The target is a DUF982 domain-containing protein from Phyllobacteriaceae, or possibly one domain of it: MTGLIRFERPVVVQVSRRSSERIVFDVNDAAAILLRDLHHETDKRRIAMDTCLQVLRGKTHPPAARRAFVAAALEARILRGD

The starting design is an 88-residue minibinder: EEEEEEEEEEERERERLRAYLRLIIALISSPPEHLRRSIDDIADVIEEYVDDEELHELVRELREALREDKDVEEYRRKVIARIRRIMA

Backbone model:
Amino acid sequence: MTGLIRFERPVVVQVSRRSSERIVFDVNDAAAILLRDLHHETDKRRIAMDTCLQVLRGKTHPPAARRAFVAAALEARILRGD
Amino acid sequence: EEEEEEEEEEERERERLRAYLRLIIALISSPPEHLRRSIDDIADVIEEYVDDEELHELVRELREALREDKDVEEYRRKVIARIRRIMA
Repeated sequence: MTGLIRFERPVVVQVSRRSSERIVFDVNDAAAILLRDLHHETDKRRIAMDTCLQVLRGKTHPPAARRAFVAAALEARILRGD
Repeated sequence: EEEEEEEEEEERERERLRAYLRLIIALISSPPEHLRRSIDDIADVIEEYVDDEELHELVRELREALREDKDVEEYRRKVIARIRRIMA
């Protein structure tokens, strides 16, 4: 169960200039950020959300969600460590 | 023409909300150990995107059950059922 959604390597983001850096360990962490903290409706955000959903449904594996999340985080300028 | 474009945009917005709600359902279905870590974020998202007081109350009840380390299955089911009615 836990390993089914865990990233091989965590991703580090900072959702705003006023917040601490957050460490994103798994698909659940990534999905929460995508839903709560990204505000622009972009294709990369949508793809990342869809991919996270597919991992949670057992249709794909965490590396795909990690790549999609990193792309969305980079676009949103919140990526600090990949 | 403008009415058709406005209706298409409204339908697009409804579909975006449904996509968000599908992901939220998947997160709520997580084992309690994962859900406990994310429930506050999920509640914030629901309050921002969904104007439904019954859903907000059900989410608060789920949070309380998680905090008290109760069996959350019935609380989880109620939240998901309400979300699915909103999606319909």

The site is largely helical, with the target's hydrophobic A31, L35, M49, L53 and L56 bordered by polar D26, N28, R36, E41 and R45. The binder lays helix 1 across the hydrophobic patch and brings helix 2 alongside the target's R36. All structures and binding effects here are computed from modelled interfaces, not measured. Each trial alters the binder and is compared with the incumbent, the best design so far.

Trial 1. Would you expect R22F with L23F to destabilise the complex?

Result: Yes, the predicted loss is large. In helix 1, the binder's R22 only grazes the target's L53 and R57, while L23 nestles among the target's A31, L35, M49 and L53. The variant has no reliable modelled placement. Crowding at position 23 is plausible, but this pair cannot separate the two replacements.

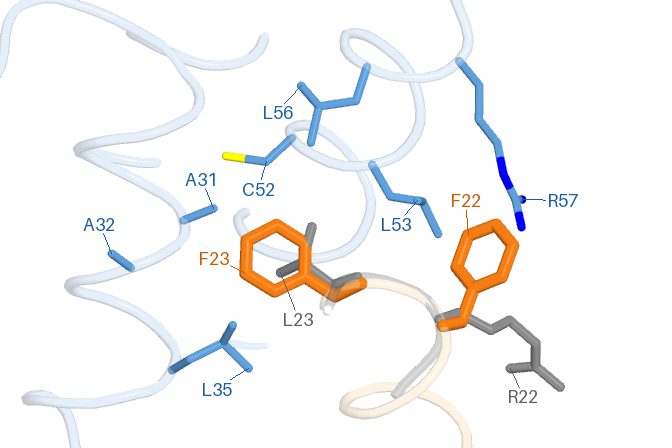
R22F and L23F overlaid on the earlier pose near the target's A31, L35, L53 and R57, with old side chains gray, new ones orange and target residues blue. In every panel, a dashed line is a polar contact in that particular model; the text follows the consensus of the predictions, so the two can differ.

Trial 2. If you tried Y20L, what would you anticipate for binding?

Result: A predicted decline. The tyrosine, on helix 1, rests against the target's L35 and M49 and hydrogen-bonds to its E41 and R45. Leucine keeps only L35, and a new hydrogen bond from the binder's H34 to the target's T2 does not make up the difference. Leucine probably lacks the reach and polar tip that suit this border.

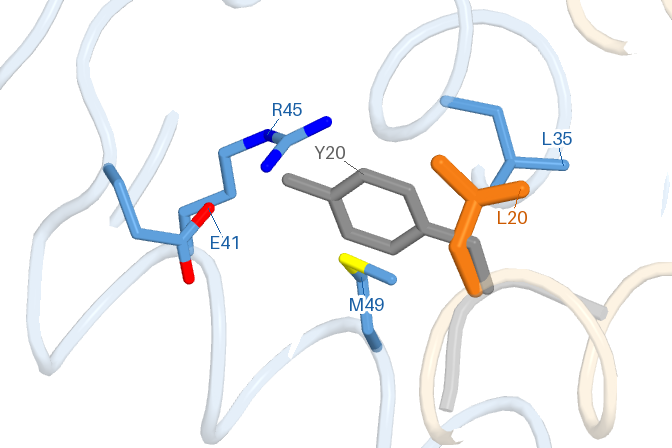
Y20L with the target's L35, E41, R45 and M49.

Trial 3. Does L27K do anything to binding at all?

Result: Yes, it is predicted to weaken it greatly. The binder's L27, on helix 1, lies against the target's N28 and A31. Lysine leaves the complex without a dependable model, perhaps because it puts a charge where a nonpolar side chain was sheltered from water.

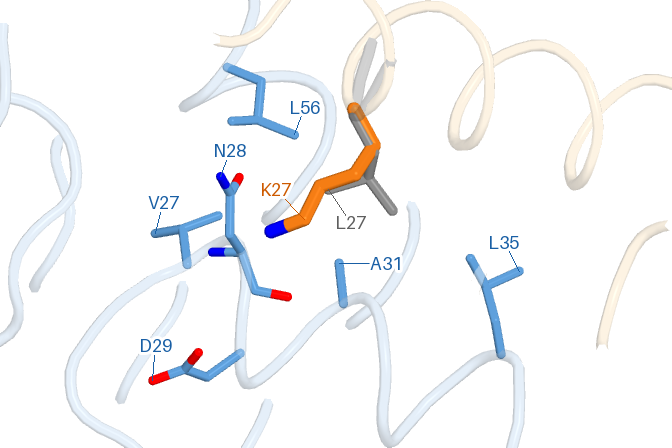
L27K overlaid on the earlier pose, near the target's N28, A31, L35 and L56.

Trial 4. Is binding preserved in the L23W variant?

Result: No, predicted binding falls sharply. The leucine's contacts with the target's A31, L35, M49 and L53 give way to an uncertain arrangement. Tryptophan is hydrophobic too, but its broad, rigid rings likely cannot fit the same space.

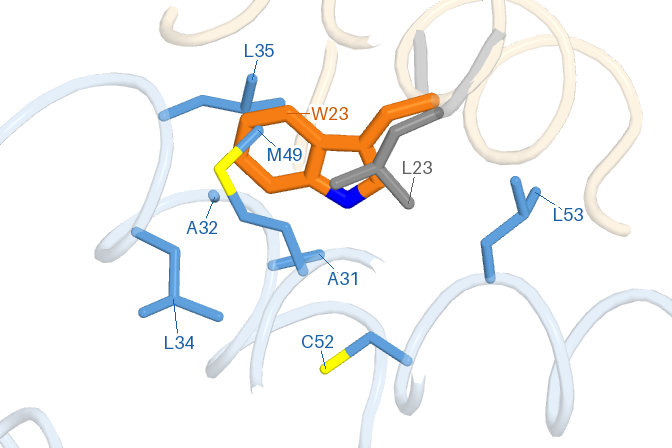
L23W overlaid on the earlier pose, among the target's A31, L35, M49 and L53.

Trial 5. Would you expect S30Q to destabilise the complex?

Result: No, the complex is likely stabilised. In the loop after helix 1, serine hydrogen-bonds to the target's N28. Glutamine gives that up and leans on the target's L56, which the binder's L27 now also reaches. Covering this hydrophobic side chain seems worth more than the hydrogen bond. S30Q joins the incumbent.

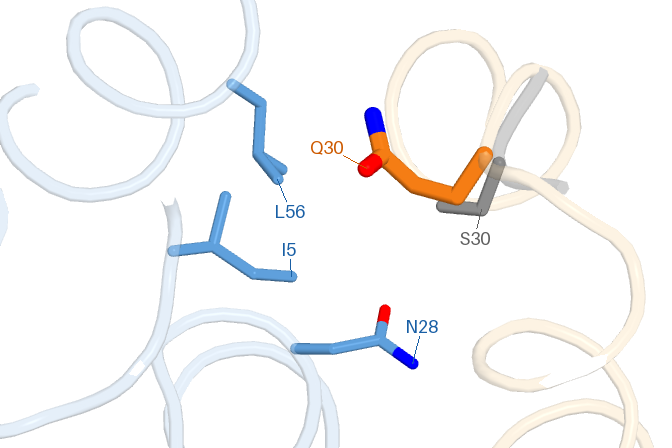
S30Q with the target's I5, N28 and L56.

Trial 6. What would you anticipate from L27N?

Result: A steep predicted decline. The binder's L27 now meets the target's N28, A31 and L56, whereas asparagine yields no trustworthy complex. It is close to leucine in size and uncharged, so, taken with L27K, the likely problem is the loss of hydrophobic character.

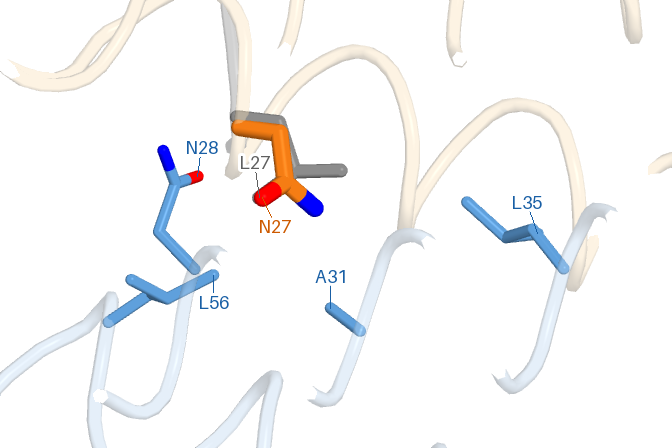
L27N overlaid on the earlier pose, near the target's N28, A31, L35 and L56.

Trial 7. Does E33Q do anything to binding?

Result: Not really, it is predicted to be neutral. At the start of helix 2, glutamate brushes the target's M1 and glutamine brushes its T2. Such a glancing contact apparently makes little use of the charge, and the incumbent keeps E33.

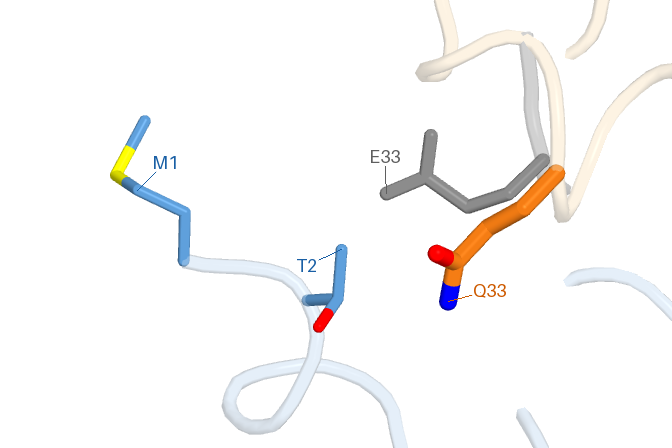
E33Q with the target's M1 and T2.

Trial 8. Does the S38A variant preserve binding?

Result: No, predicted binding is reduced. Neither serine nor alanine at this helix 2 position holds a consistent contact with the target, so the contacts do not explain the drop. S38 stays.

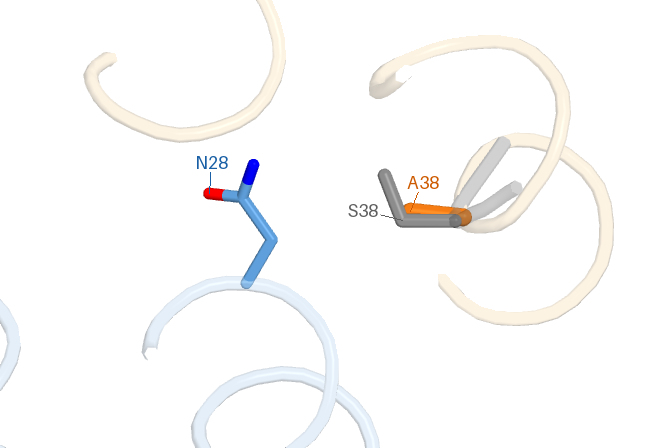
S38A with the target's N28.

Trial 9. Would you expect H34S to destabilise the complex?

Result: No, stability likely stays the same. The histidine, on helix 2, sits against the target's I5, while the smaller serine only skims its N28. The I5 contact seems dispensable, but with nothing gained the incumbent stands.

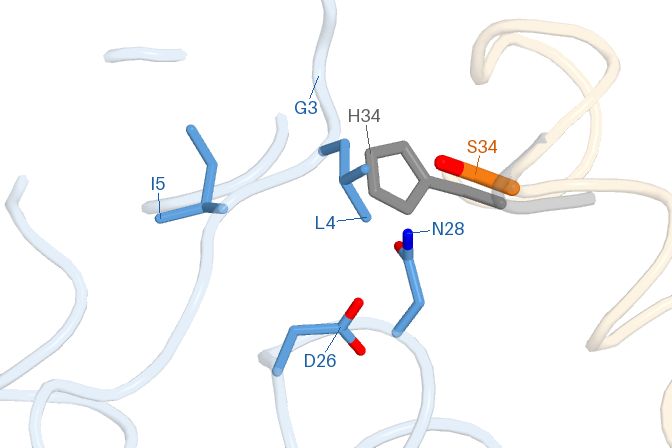
H34S with the target's I5, D26 and N28.

Trial 10. If you tried Y20R together with Q30S, what would you anticipate?

Result: Essentially no predicted change. At position 20, arginine keeps the target's L35 and forms a salt bridge with its E41, but gives up M49 and trades the hydrogen bond to R45 for an uncomfortably near positive charge. Serine 30 swaps the target's L56 for the old hydrogen bond to N28, and the binder's I24 gains contact with the target's L35.

Since Q30S undoes an earlier gain, arginine may be compensating, with the length and polar end that leucine lacked. Y20R is not tested alone, however, and neither replacement is kept.

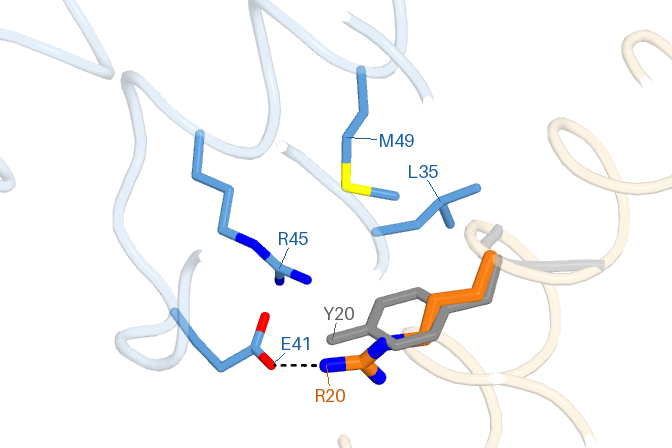
Y20R with the target's L35, E41, R45 and M49.

Trial 11. Does L23F on its own do anything to binding?

Result: Yes, it is predicted to weaken it severely. In the incumbent, leucine fits against the target's A31, L35, M49, C52 and L53; with phenylalanine, no convincing binding arrangement emerges. L23F is thus damaging without R22F, and like L23W it suggests that this hollow has no room for an aromatic ring.

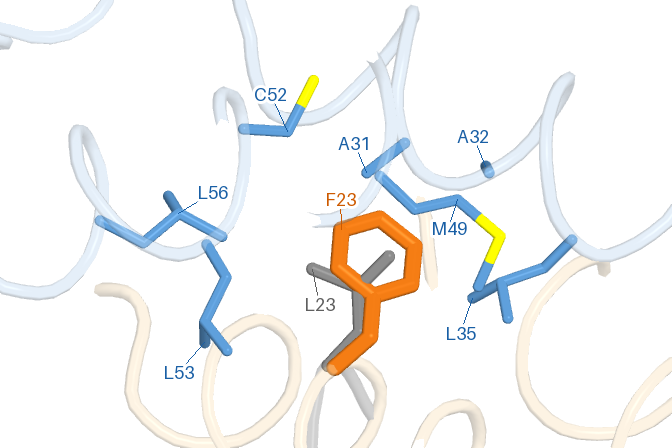
L23F overlaid on the earlier pose, among the target's A31, L35, M49, C52 and L53.

Trial 12. Is binding preserved in the R16W variant?

Result: Preserved and improved, by prediction. The arginine, on helix 1, touches just the target's E41. Tryptophan keeps that contact and spreads across the target's R45, R46 and M49. The binder's A19 also gains the target's R46, and I24 gains L35, although the binder's D41 loses a salt bridge to the target's R22.

A flat ring can lie along methionine and the carbon stems of arginines, and this replacement also removes a positive charge from beside them. Either effect could contribute. R16W is carried forward.

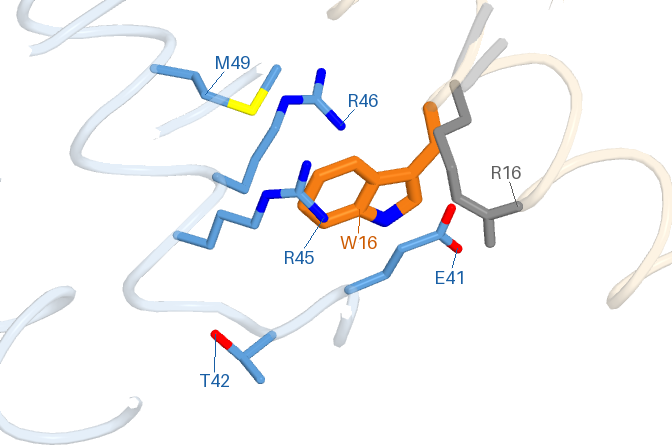
R16W with the target's E41, R45, R46 and M49.

Trial 13. Would you expect E68K to destabilise the complex?

Result: No, predicted stability is about the same. Position 68 is on helix 3, away from the target, and neither side chain engages it. The charge reversal is not adopted.

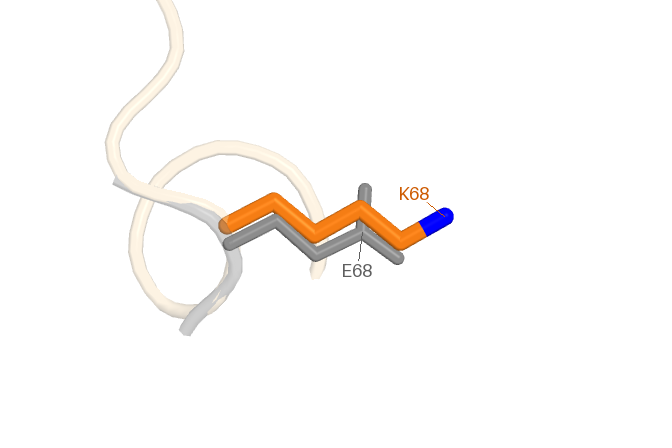
E68K, with no target residue near enough to be drawn.

Trial 14. What would you anticipate from S38T with D41A?

Result: A predicted improvement. On helix 2, serine 38 only grazes the target's N28, whereas threonine settles against N28 and A32. Alanine 41 keeps the aspartate's contacts with the target's A32 and R36 but loses the salt bridge to R36, while the binder's D44 gains packing against that arginine.

Threonine keeps the hydroxyl that S38A removed and adds a methyl, and alanine suits both a helix and a small nonpolar neighbour. A closer fit is plausible, though neither replacement can take the credit alone. Both enter the incumbent.

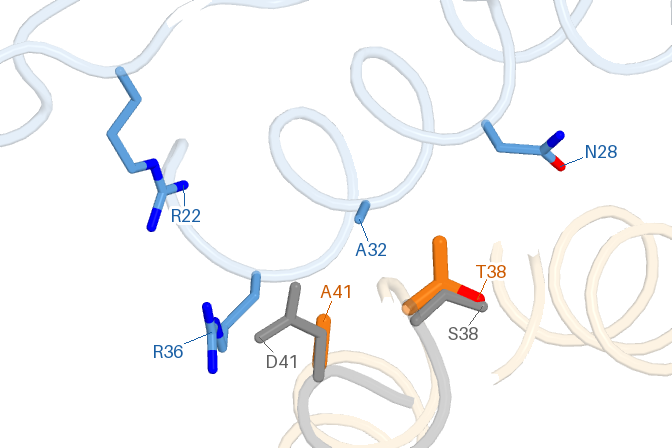
S38T and D41A with the target's R22, N28, A32 and R36.

Trial 15. Do R37N and D40E together do anything to binding?

Result: Not really, the pair is predicted to be neutral. On helix 2, arginine 37 forms salt bridges with the target's D26 and D29, and asparagine makes no lasting contact. Either acid at position 40 only skims the target's R36. The bridges may be worth little because water competes for the charges, although the replacements could offset each other. The incumbent is unchanged.

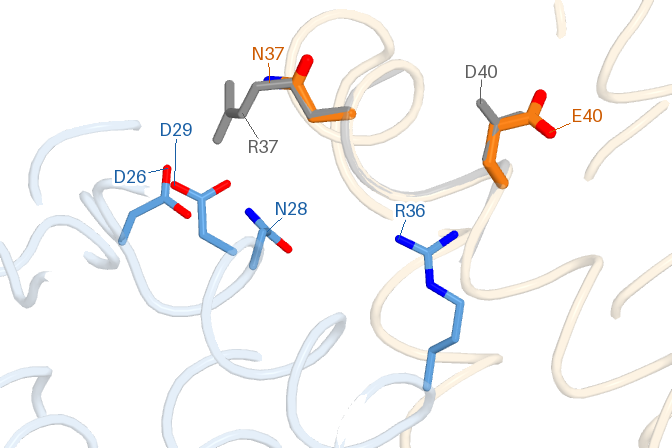
R37N and D40E with the target's D26, N28, D29 and R36.

Trial 16. Is binding preserved in the L23S variant?

Result: No, predicted binding is greatly reduced. Serine retains the target's M49 but loses A31, L35 and L53, and the binder moves. Its A26 and L27 now reach the target's L53 and its Y20 hydrogen-bonds to the backbone of the target's L38, but W16 comes away from the target's R45, R46 and M49. Where the aromatics seem too large, serine seems too small and polar to anchor the helix.

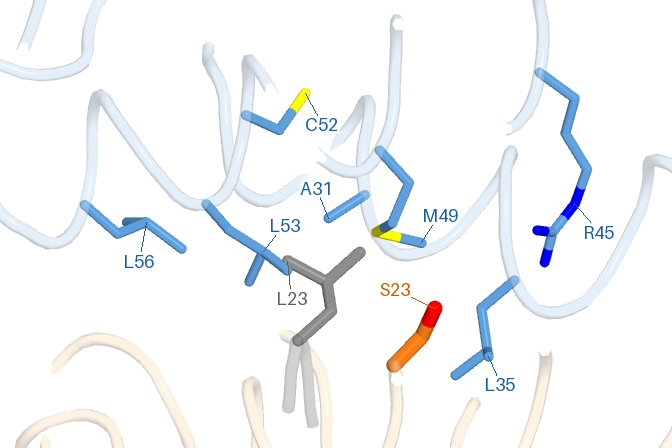
L23S with the target's A31, L35, M49 and L53.

The best design overall comes from trial 14. It carries R16W, S30Q, S38T and D41A and is predicted to bind far better than the start: EEEEEEEEEEEREREWLRAYLRLIIALISQPPEHLRRTIDAIADVIEEYVDDEELHELVRELREALREDKDVEEYRRKVIARIRRIMA

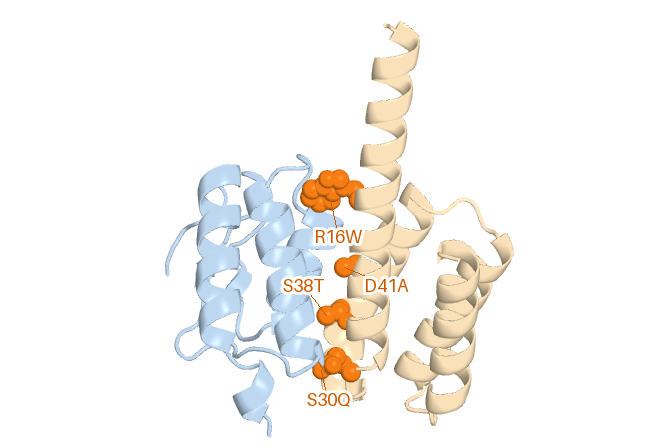
The final complex, target pale blue and binder pale orange, with side chains that differ from the start as orange spheres.

So what does this target want? Above all, the predictions favor leucine at binder positions 23 and 27. L23 fills the hollow lined by the target's A31, L35, M49 and L53, where both aromatics and serine fare badly. L27 covers the target's N28, A31 and L56, and neither lysine nor asparagine can stand in for it.

Around that core, they favor tryptophan at binder position 16, over the target's R45, R46 and M49, and glutamine at 30, against its L56. Position 20 seems to need a long side chain with a polar end, such as tyrosine or possibly arginine, rather than leucine. On helix 2, threonine 38 and alanine 41 are favored as a pair beside the target's A32, with the binder's D44 and V45 still meeting its R36; alanine at 38 is best avoided.

The replacements tried at binder positions 33, 34, 37, 40 and 68 make little predicted difference. The modelled gains come with closer packing around an intact hydrophobic core, even at the cost of a hydrogen bond or salt bridge.